Our target was the chi subunit of DNA polymerase III, the enzyme that copies bacterial chromosomes, here from Alphaproteobacteria. The site combined helices and loops, with exposed hydrophobic side chains among polar and charged ones.

The target sequence was: MVEFNFYDLGSKPLEKFLSQLLEKILVLKKRAVVIVEDQDQLKYLNQQLWTISTNSFIPHGSKVNGDPKNQPIWLTNIFENPNNSSYLISINVLINEGSKNFEKCFFIFSKRNTLMLKRAKLQKEKCLIEKIKHNFYHQNENGKWITAKDI

We began with this 91-residue minibinder: QMPIAVEIKKSFKKNMQELQGIDLNSEKAKKKMKRIGTKLLPYFKEVGKEIGDKEIDDLLDELEKELNGEINVGKIIMVLAEIFRAIRENQ

Predicted structure:
Amino acid sequence: MVEFNFYDLGSKPLEKFLSQLLEKILVLKKRAVVIVEDQDQLKYLNQQLWTISTNSFIPHGSKVNGDPKNQPIWLTNIFENPNNSSYLISINVLINEGSKNFEKCFFIFSKRNTLMLKRAKLQKEKCLIEKIKHNFYHQNENGKWITAKDI
Amino acid sequence: QMPIAVEIKKSFKKNMQELQGIDLNSEKAKKKMKRIGTKLLPYFKEVGKEIGDKEIDDLLDELEKELNGEINVGKIIMVLAEIFRAIRENQ
């Protein structure tokens, strides 16, 4: 049964959050596919993920690199799962179909961005209609991720 | 220990960035990865001796096996990343 987790970044940088999330997923020995909005964001994140963590590394690849079976983290701007991931991470991209094939889905957005907030609400509505378990997270004043009642 | 880890981390990041636009099944990527791993293996063996951790020893054995066989770039990158993590957790 899939679980959908919504993360409101607020003003925090996406790259740092994503790196920390992916590191935790790798420690769990899980595989992830990261769905981004367009090719520019894909290229940007591809580069940033090698350098953002000072103390660890996030093995990842995309279509240019190939060999998805040996990529624990796969970056893509289309909906696909070529590295046989159990975790899906959406960077503010609506997931219309196929989320139930994953163990966990993460929807990353910022309330500060009107378009992102709209997409997050649409994704929540899909979870309600399809009776998908979902949770909401934001950071408190100390920077810790805590649960919230809603988006 | 810290100064050595910093320089090695920087070099690894630079090498991984150089691979990001490359087909990992290509002979170019395989040759580059074999060179990177071959240089890092003796360094990590020295660090592993100082720590004395079984997970690190097992990872080093795996790295050596991968470097002496047919080169799988993605697999070697995963093993190297795990070695970096395991060393950090023991310090």

The binder faced the target with its first and fourth helices and their neighboring loops, covering target Trp50, Phe57 and Pro59 and reaching out to Lys29 and Asn65. Every structure here was modelled, and every effect on binding came from a computed score rather than an experiment. A script chose the changes, and each mutant was built on and compared with the best design so far, the reference.

## Positions 17 and 25

Changing Gln17 to Phe and Asn25 to Glu left predicted binding about the same. In the binder's first helix, Phe17 kept the glutamine's contact with target Thr51 and also reached Gln47. In the following loop, Glu25 brought a negative charge near target Asp67. A gain and a penalty may have cancelled, or neither mattered much. The starting design remained the reference.

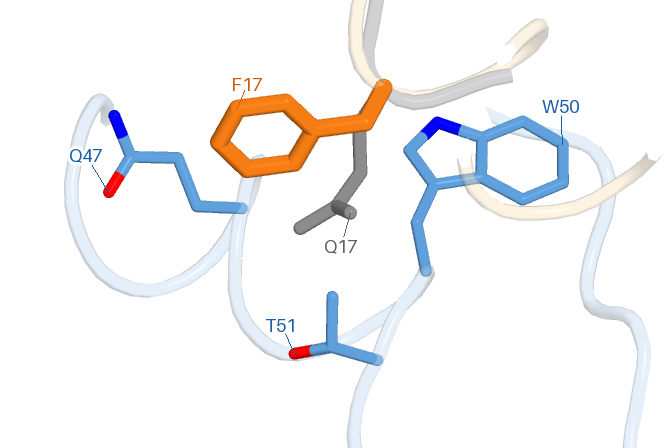
Gln17 to Phe, with the old side chain gray, the new one orange, and target Gln47, Trp50 and Thr51 blue. These views use one predicted model apiece and draw its polar contacts as dashes; the text follows the consensus of the predictions, so the two can differ.

## Positions 19 and 82

Leu19 to Phe with Glu82 to Ile gave a far poorer predicted binder, and neither was kept. Residue 19 hydrogen-bonded to target Asn65 through its backbone with either side chain. In the fourth helix, Ile82 gave up the salt bridge to target Lys29, while binder Lys9 and Lys13 came away from target Phe57. The cost could not be assigned to either change alone.

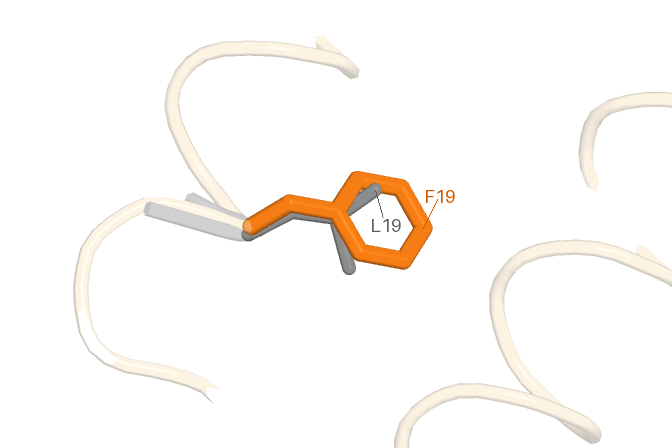
Leu19 to Phe, with no target residue near enough to be drawn.

## Positions 23 and 24

Asp23 to Asn with Leu24 to Tyr was expected to enhance affinity, and this mutant became the reference. Loop residue 23 only grazed target Val64 and Asn65, before and after. Tyr24 preserved the leucine's packing and backbone hydrogen bond with target Asn65, and its longer side chain also reached Gln71. That reach may have helped, as may removing the charge at 23.

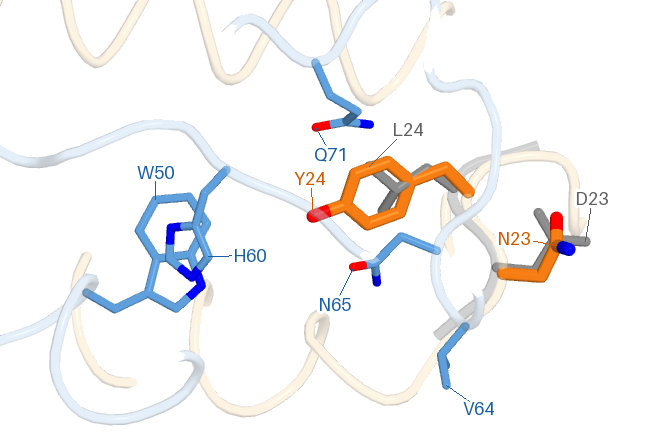
Leu24 to Tyr and Asp23 to Asn, with target Trp50, His60, Val64, Asn65 and Gln71.

## Positions 16 and 22

The mutant carrying Met16 to Pro and Ile22 to Glu was far inferior by the score and was dropped. Met16 had rested against target Trp50, which proline hardly reached, and binder Gln17 lost its contact with target Thr51. Glu22 kept the loop's backbone bond to target Asn65. Proline lacks the amide hydrogen a helix needs, so it plausibly disturbed the first helix too.

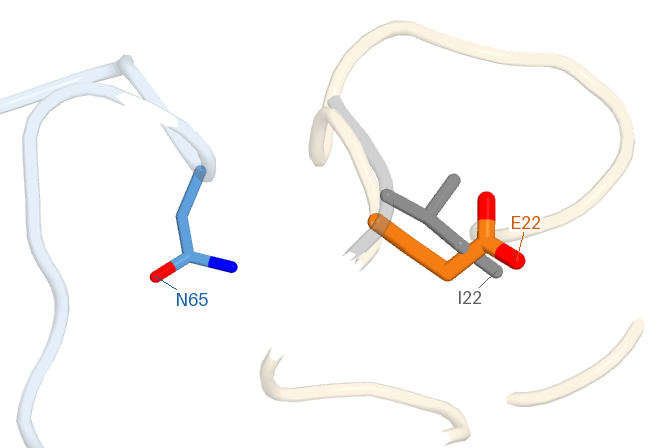
Ile22 to Glu, beside target Asn65.

## Positions 12 and 77

With Phe12 to Tyr and Ile77 to Tyr, the design was much less likely to bind, by the model, and the reference stood. Tyr12 still lay against target Phe57. Tyr77 still met target Trp50 and Pro59, and added a hydrogen bond to the backbone of Ile58. Binder Gln20 lost its bond to target Gln47, but the contacts hardly explained so large a drop. Perhaps this hydrophobic patch accommodated extra bulk and hydroxyl groups poorly.

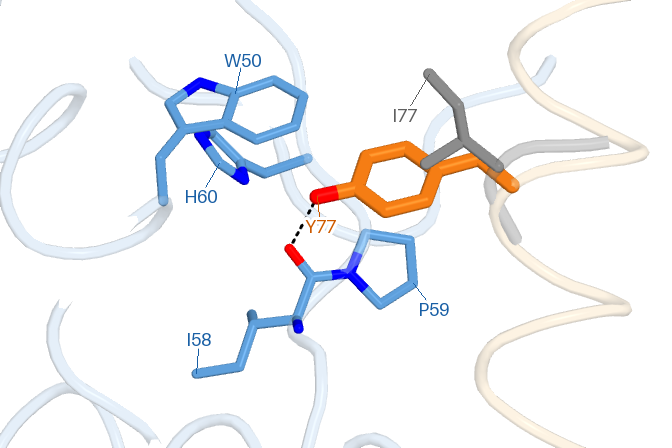
Ile77 to Tyr, among target Trp50, Ile58, Pro59 and His60.

## Positions 84 and 88

Phe84 to Asn with Arg88 to Thr was expected to reduce affinity and was not carried forward. In the fourth helix, Phe84 had leaned on target Phe57, while Arg88 had formed a salt bridge to target Glu23, touched Asn55 and hydrogen-bonded to Ser56. The smaller replacements scarcely reached the target, which probably left this end of the helix poorly anchored.

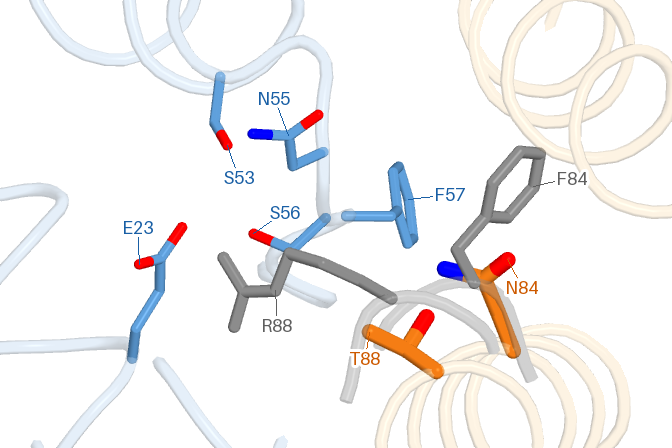
Arg88 to Thr and Phe84 to Asn, with target Glu23, Ser53, Asn55, Ser56 and Phe57.

## Positions 21 and 24

Gly21 to Asp with Tyr24 to Leu was about equal by the score, so the reference stayed. Loop residue 21 remained at the fringe of the interface. Leu24 lost the contact with target Gln71 but held its backbone bond to Asn65. This raised doubt that the tyrosine ring alone explained the earlier gain.

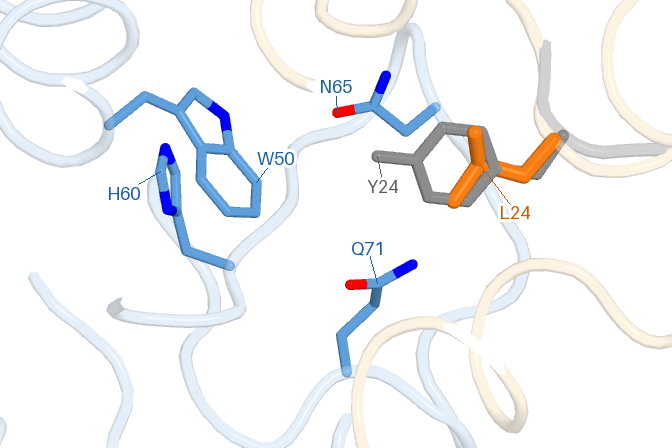
Tyr24 to Leu, with target Trp50, His60, Asn65 and Gln71.

## Positions 23 and 24 again

Asn23 to Asp with Tyr24 to Pro was expected to be a far weaker binder and was discarded. The model could not place this mutant reliably, leaving no new contacts to read. Since the starting design had tolerated Asp23, proline was the likelier cause. It restricts the backbone and cannot donate a hydrogen bond, so it may have broken the pairing with target Asn65.

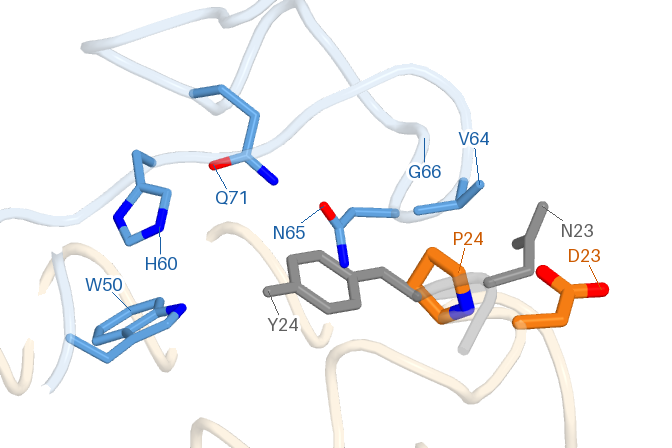
Tyr24 to Pro and Asn23 to Asp, with target residues including Val64, Asn65 and Gln71.

## Positions 12 and 55

Changing the binder's Phe12 to Asn and Glu55 to Asp produced a poorer predicted binder, which was set aside. Binder residue 55, in the third helix, made no lasting target contact in either form. Asn12 still touched target Phe57, but a small polar amide was presumably a poor substitute for one aromatic ring against another.

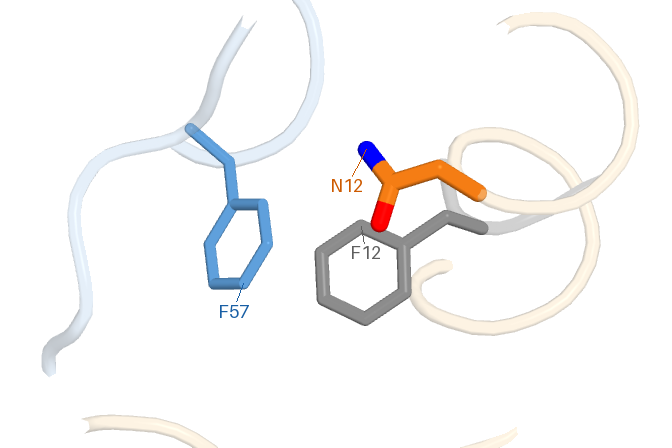
Phe12 to Asn, beside target Phe57.

## Positions 75 and 82

Lys75 to Val with Glu82 to Gln was about as likely to bind, by the model, and was not adopted. In the fourth helix, Val75 settled against target Asn70, which lysine had only brushed, while Gln82 lost the salt bridge to target Lys29. Either that bridge was worth little, as exposed ones often are, or the valine compensated.

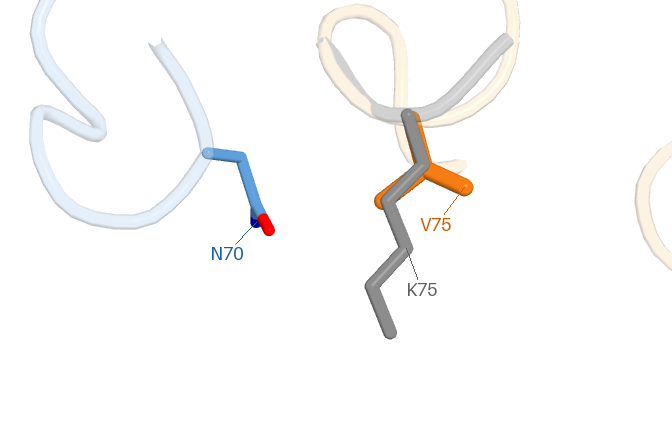
Lys75 to Val, beside target Asn70.

## Positions 21 and 88

Gly21 to Val with Arg88 to Trp was expected to leave affinity much as it was, and the reference held. Val21 stayed peripheral. Trp88 lost the arginine's bonds to target Glu23 and Ser56 but still lay against Asn55. Those bonds thus seemed dispensable, hinting that losing Phe84 had mattered more when 84 and 88 changed together.

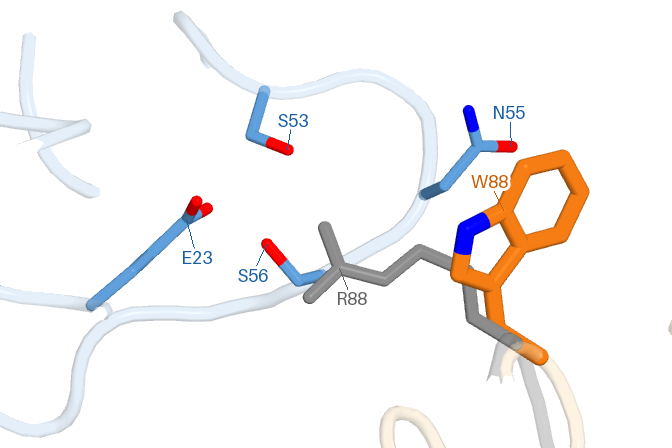
Arg88 to Trp, with target Glu23, Ser53, Asn55 and Ser56.

## Positions 21 and 24 again

Gly21 to Asp with Tyr24 to His was superior by the score, and both changes entered the reference. Asp21 only skimmed the target. His24 kept the contacts with target Asn65 and hydrogen-bonded to Gln71, where tyrosine had simply packed. The earlier mutant with Asp21 and Leu24 differed from this one only at 24, so histidine earned the credit over leucine, probably through that new bond.

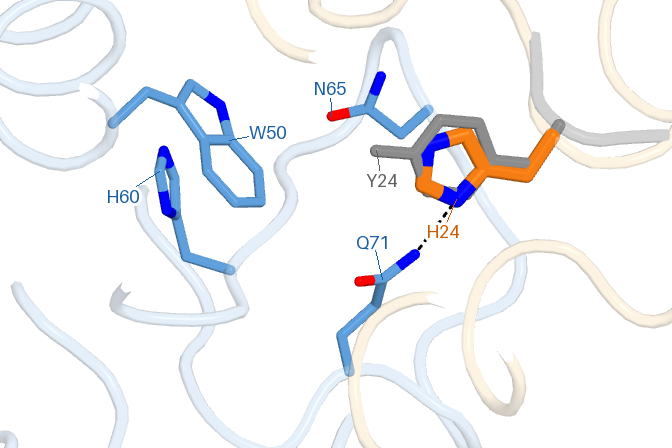
Tyr24 to His, with target Trp50, His60, Asn65 and Gln71.

## Positions 9 and 24

The mutant with Lys9 to Leu and His24 to Leu was expected to be a weaker binder and was not kept. In the first helix, Leu9 traded a hydrogen bond to target Asn55 for packing against Asn55 and Phe57. Leu24 gave up the bond to target Gln71. Both changes offered hydrocarbon to target amides that seemed to prefer polar partners.

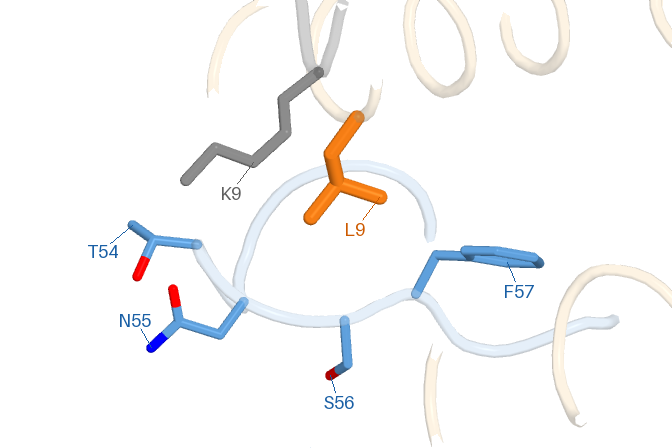
Lys9 to Leu, with target Thr54, Asn55, Ser56 and Phe57.

## Positions 19 and 88

Leu19 to Gln with Arg88 to Lys made a comparable predicted binder, leaving the reference in place. Residue 19 had little contact with target Asn65 either way. Lys88 kept its charge and touched target Asn55, but lost the bonds to Glu23 and Ser56. Again those appeared optional, although new contacts from binder Lys13 and Gln17 may have offset the loss.

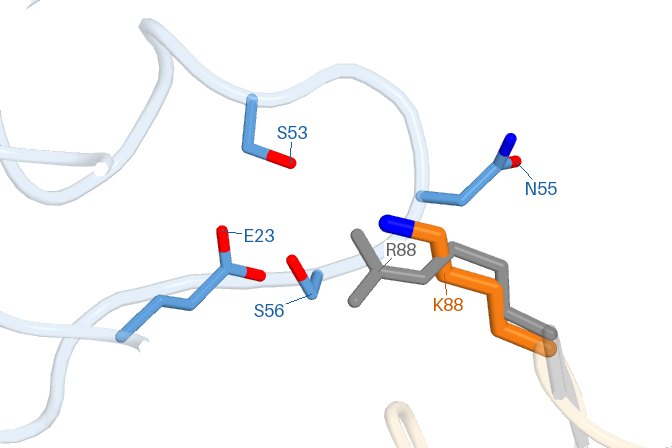
Arg88 to Lys, with target Glu23, Ser53, Asn55 and Ser56.

## Positions 16 and 17

Met16 to Phe with Gln17 to Arg was inferior by the score and went no further. Phe16 reached target Phe57 as well as Trp50, but Arg17 left target Thr51 and found no stable partner. Binder Gln20 also shifted from target Gln47 to Trp50. The rigid ring may have fitted less well than flexible methionine, or the loss at 17 may have dominated.

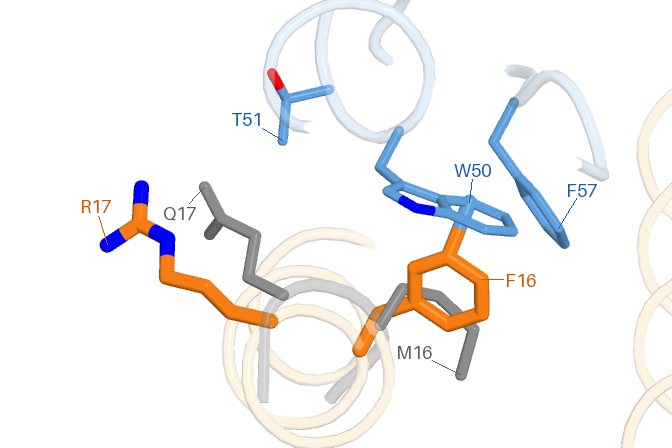
Met16 to Phe and Gln17 to Arg, with target Trp50, Thr51 and Phe57.

## Positions 9 and 25

Lys9 to Gln with Asn25 to Glu was more likely to bind, by the model, and became the reference. Gln9 retained a hydrogen bond to target Asn55, and now also bonded to its backbone and packed against it, as suits an amide that both donates and accepts. Glu25 touched target Asp67 despite their like charges. Glu25 had appeared earlier in a mutant that brought no gain, which suggested, without proving, that Gln9 contributed more.

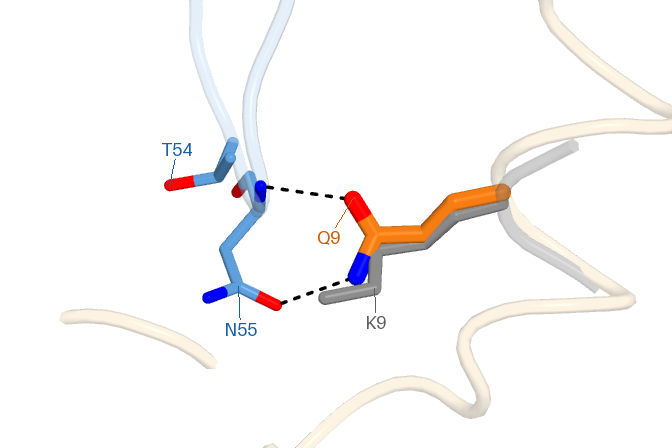
Lys9 to Gln, with target Thr54 and Asn55.

## The design and its lessons

That mutant was the best overall, a far better predicted binder than the start. It carried Lys9 to Gln, Gly21 to Asp, Asp23 to Asn, Leu24 to His and Asn25 to Glu.

Its sequence was: QMPIAVEIQKSFKKNMQELQDINHESEKAKKKMKRIGTKLLPYFKEVGKEIGDKEIDDLLDELEKELNGEINVGKIIMVLAEIFRAIRENQ

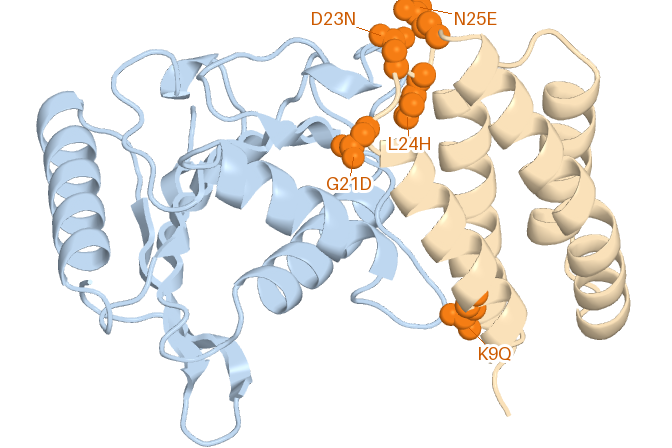
The whole final complex, with the target pale blue, the binder pale orange, and side chains differing from the start as orange spheres.

So what did this target want? The predictions favored a hydrophobic center, with binder Phe12, Met16, Ile77 and Phe84 covering target Trp50, Phe57 and Pro59. Every mutant that altered this group fared worse, whether with smaller polar residues or larger rings, although each carried two changes.

Around that center, the predictions favored hydrogen-bonding side chains: histidine at binder position 24 for target Gln71, and probably glutamine at 9 for target Asn55. They also favored a loop whose backbone could pair with target Asn65. Binder position 21 was permissive, and the salt bridges from 82 and 88 could each be lost without a net cost in some mutants. The choices to avoid, by the model, were proline at 16 or 24, asparagine in place of the central phenylalanines, and tyrosines at 12 and 77 together, along with the pairings of Phe19 with Ile82, Phe16 with Arg17, and Leu9 with Leu24.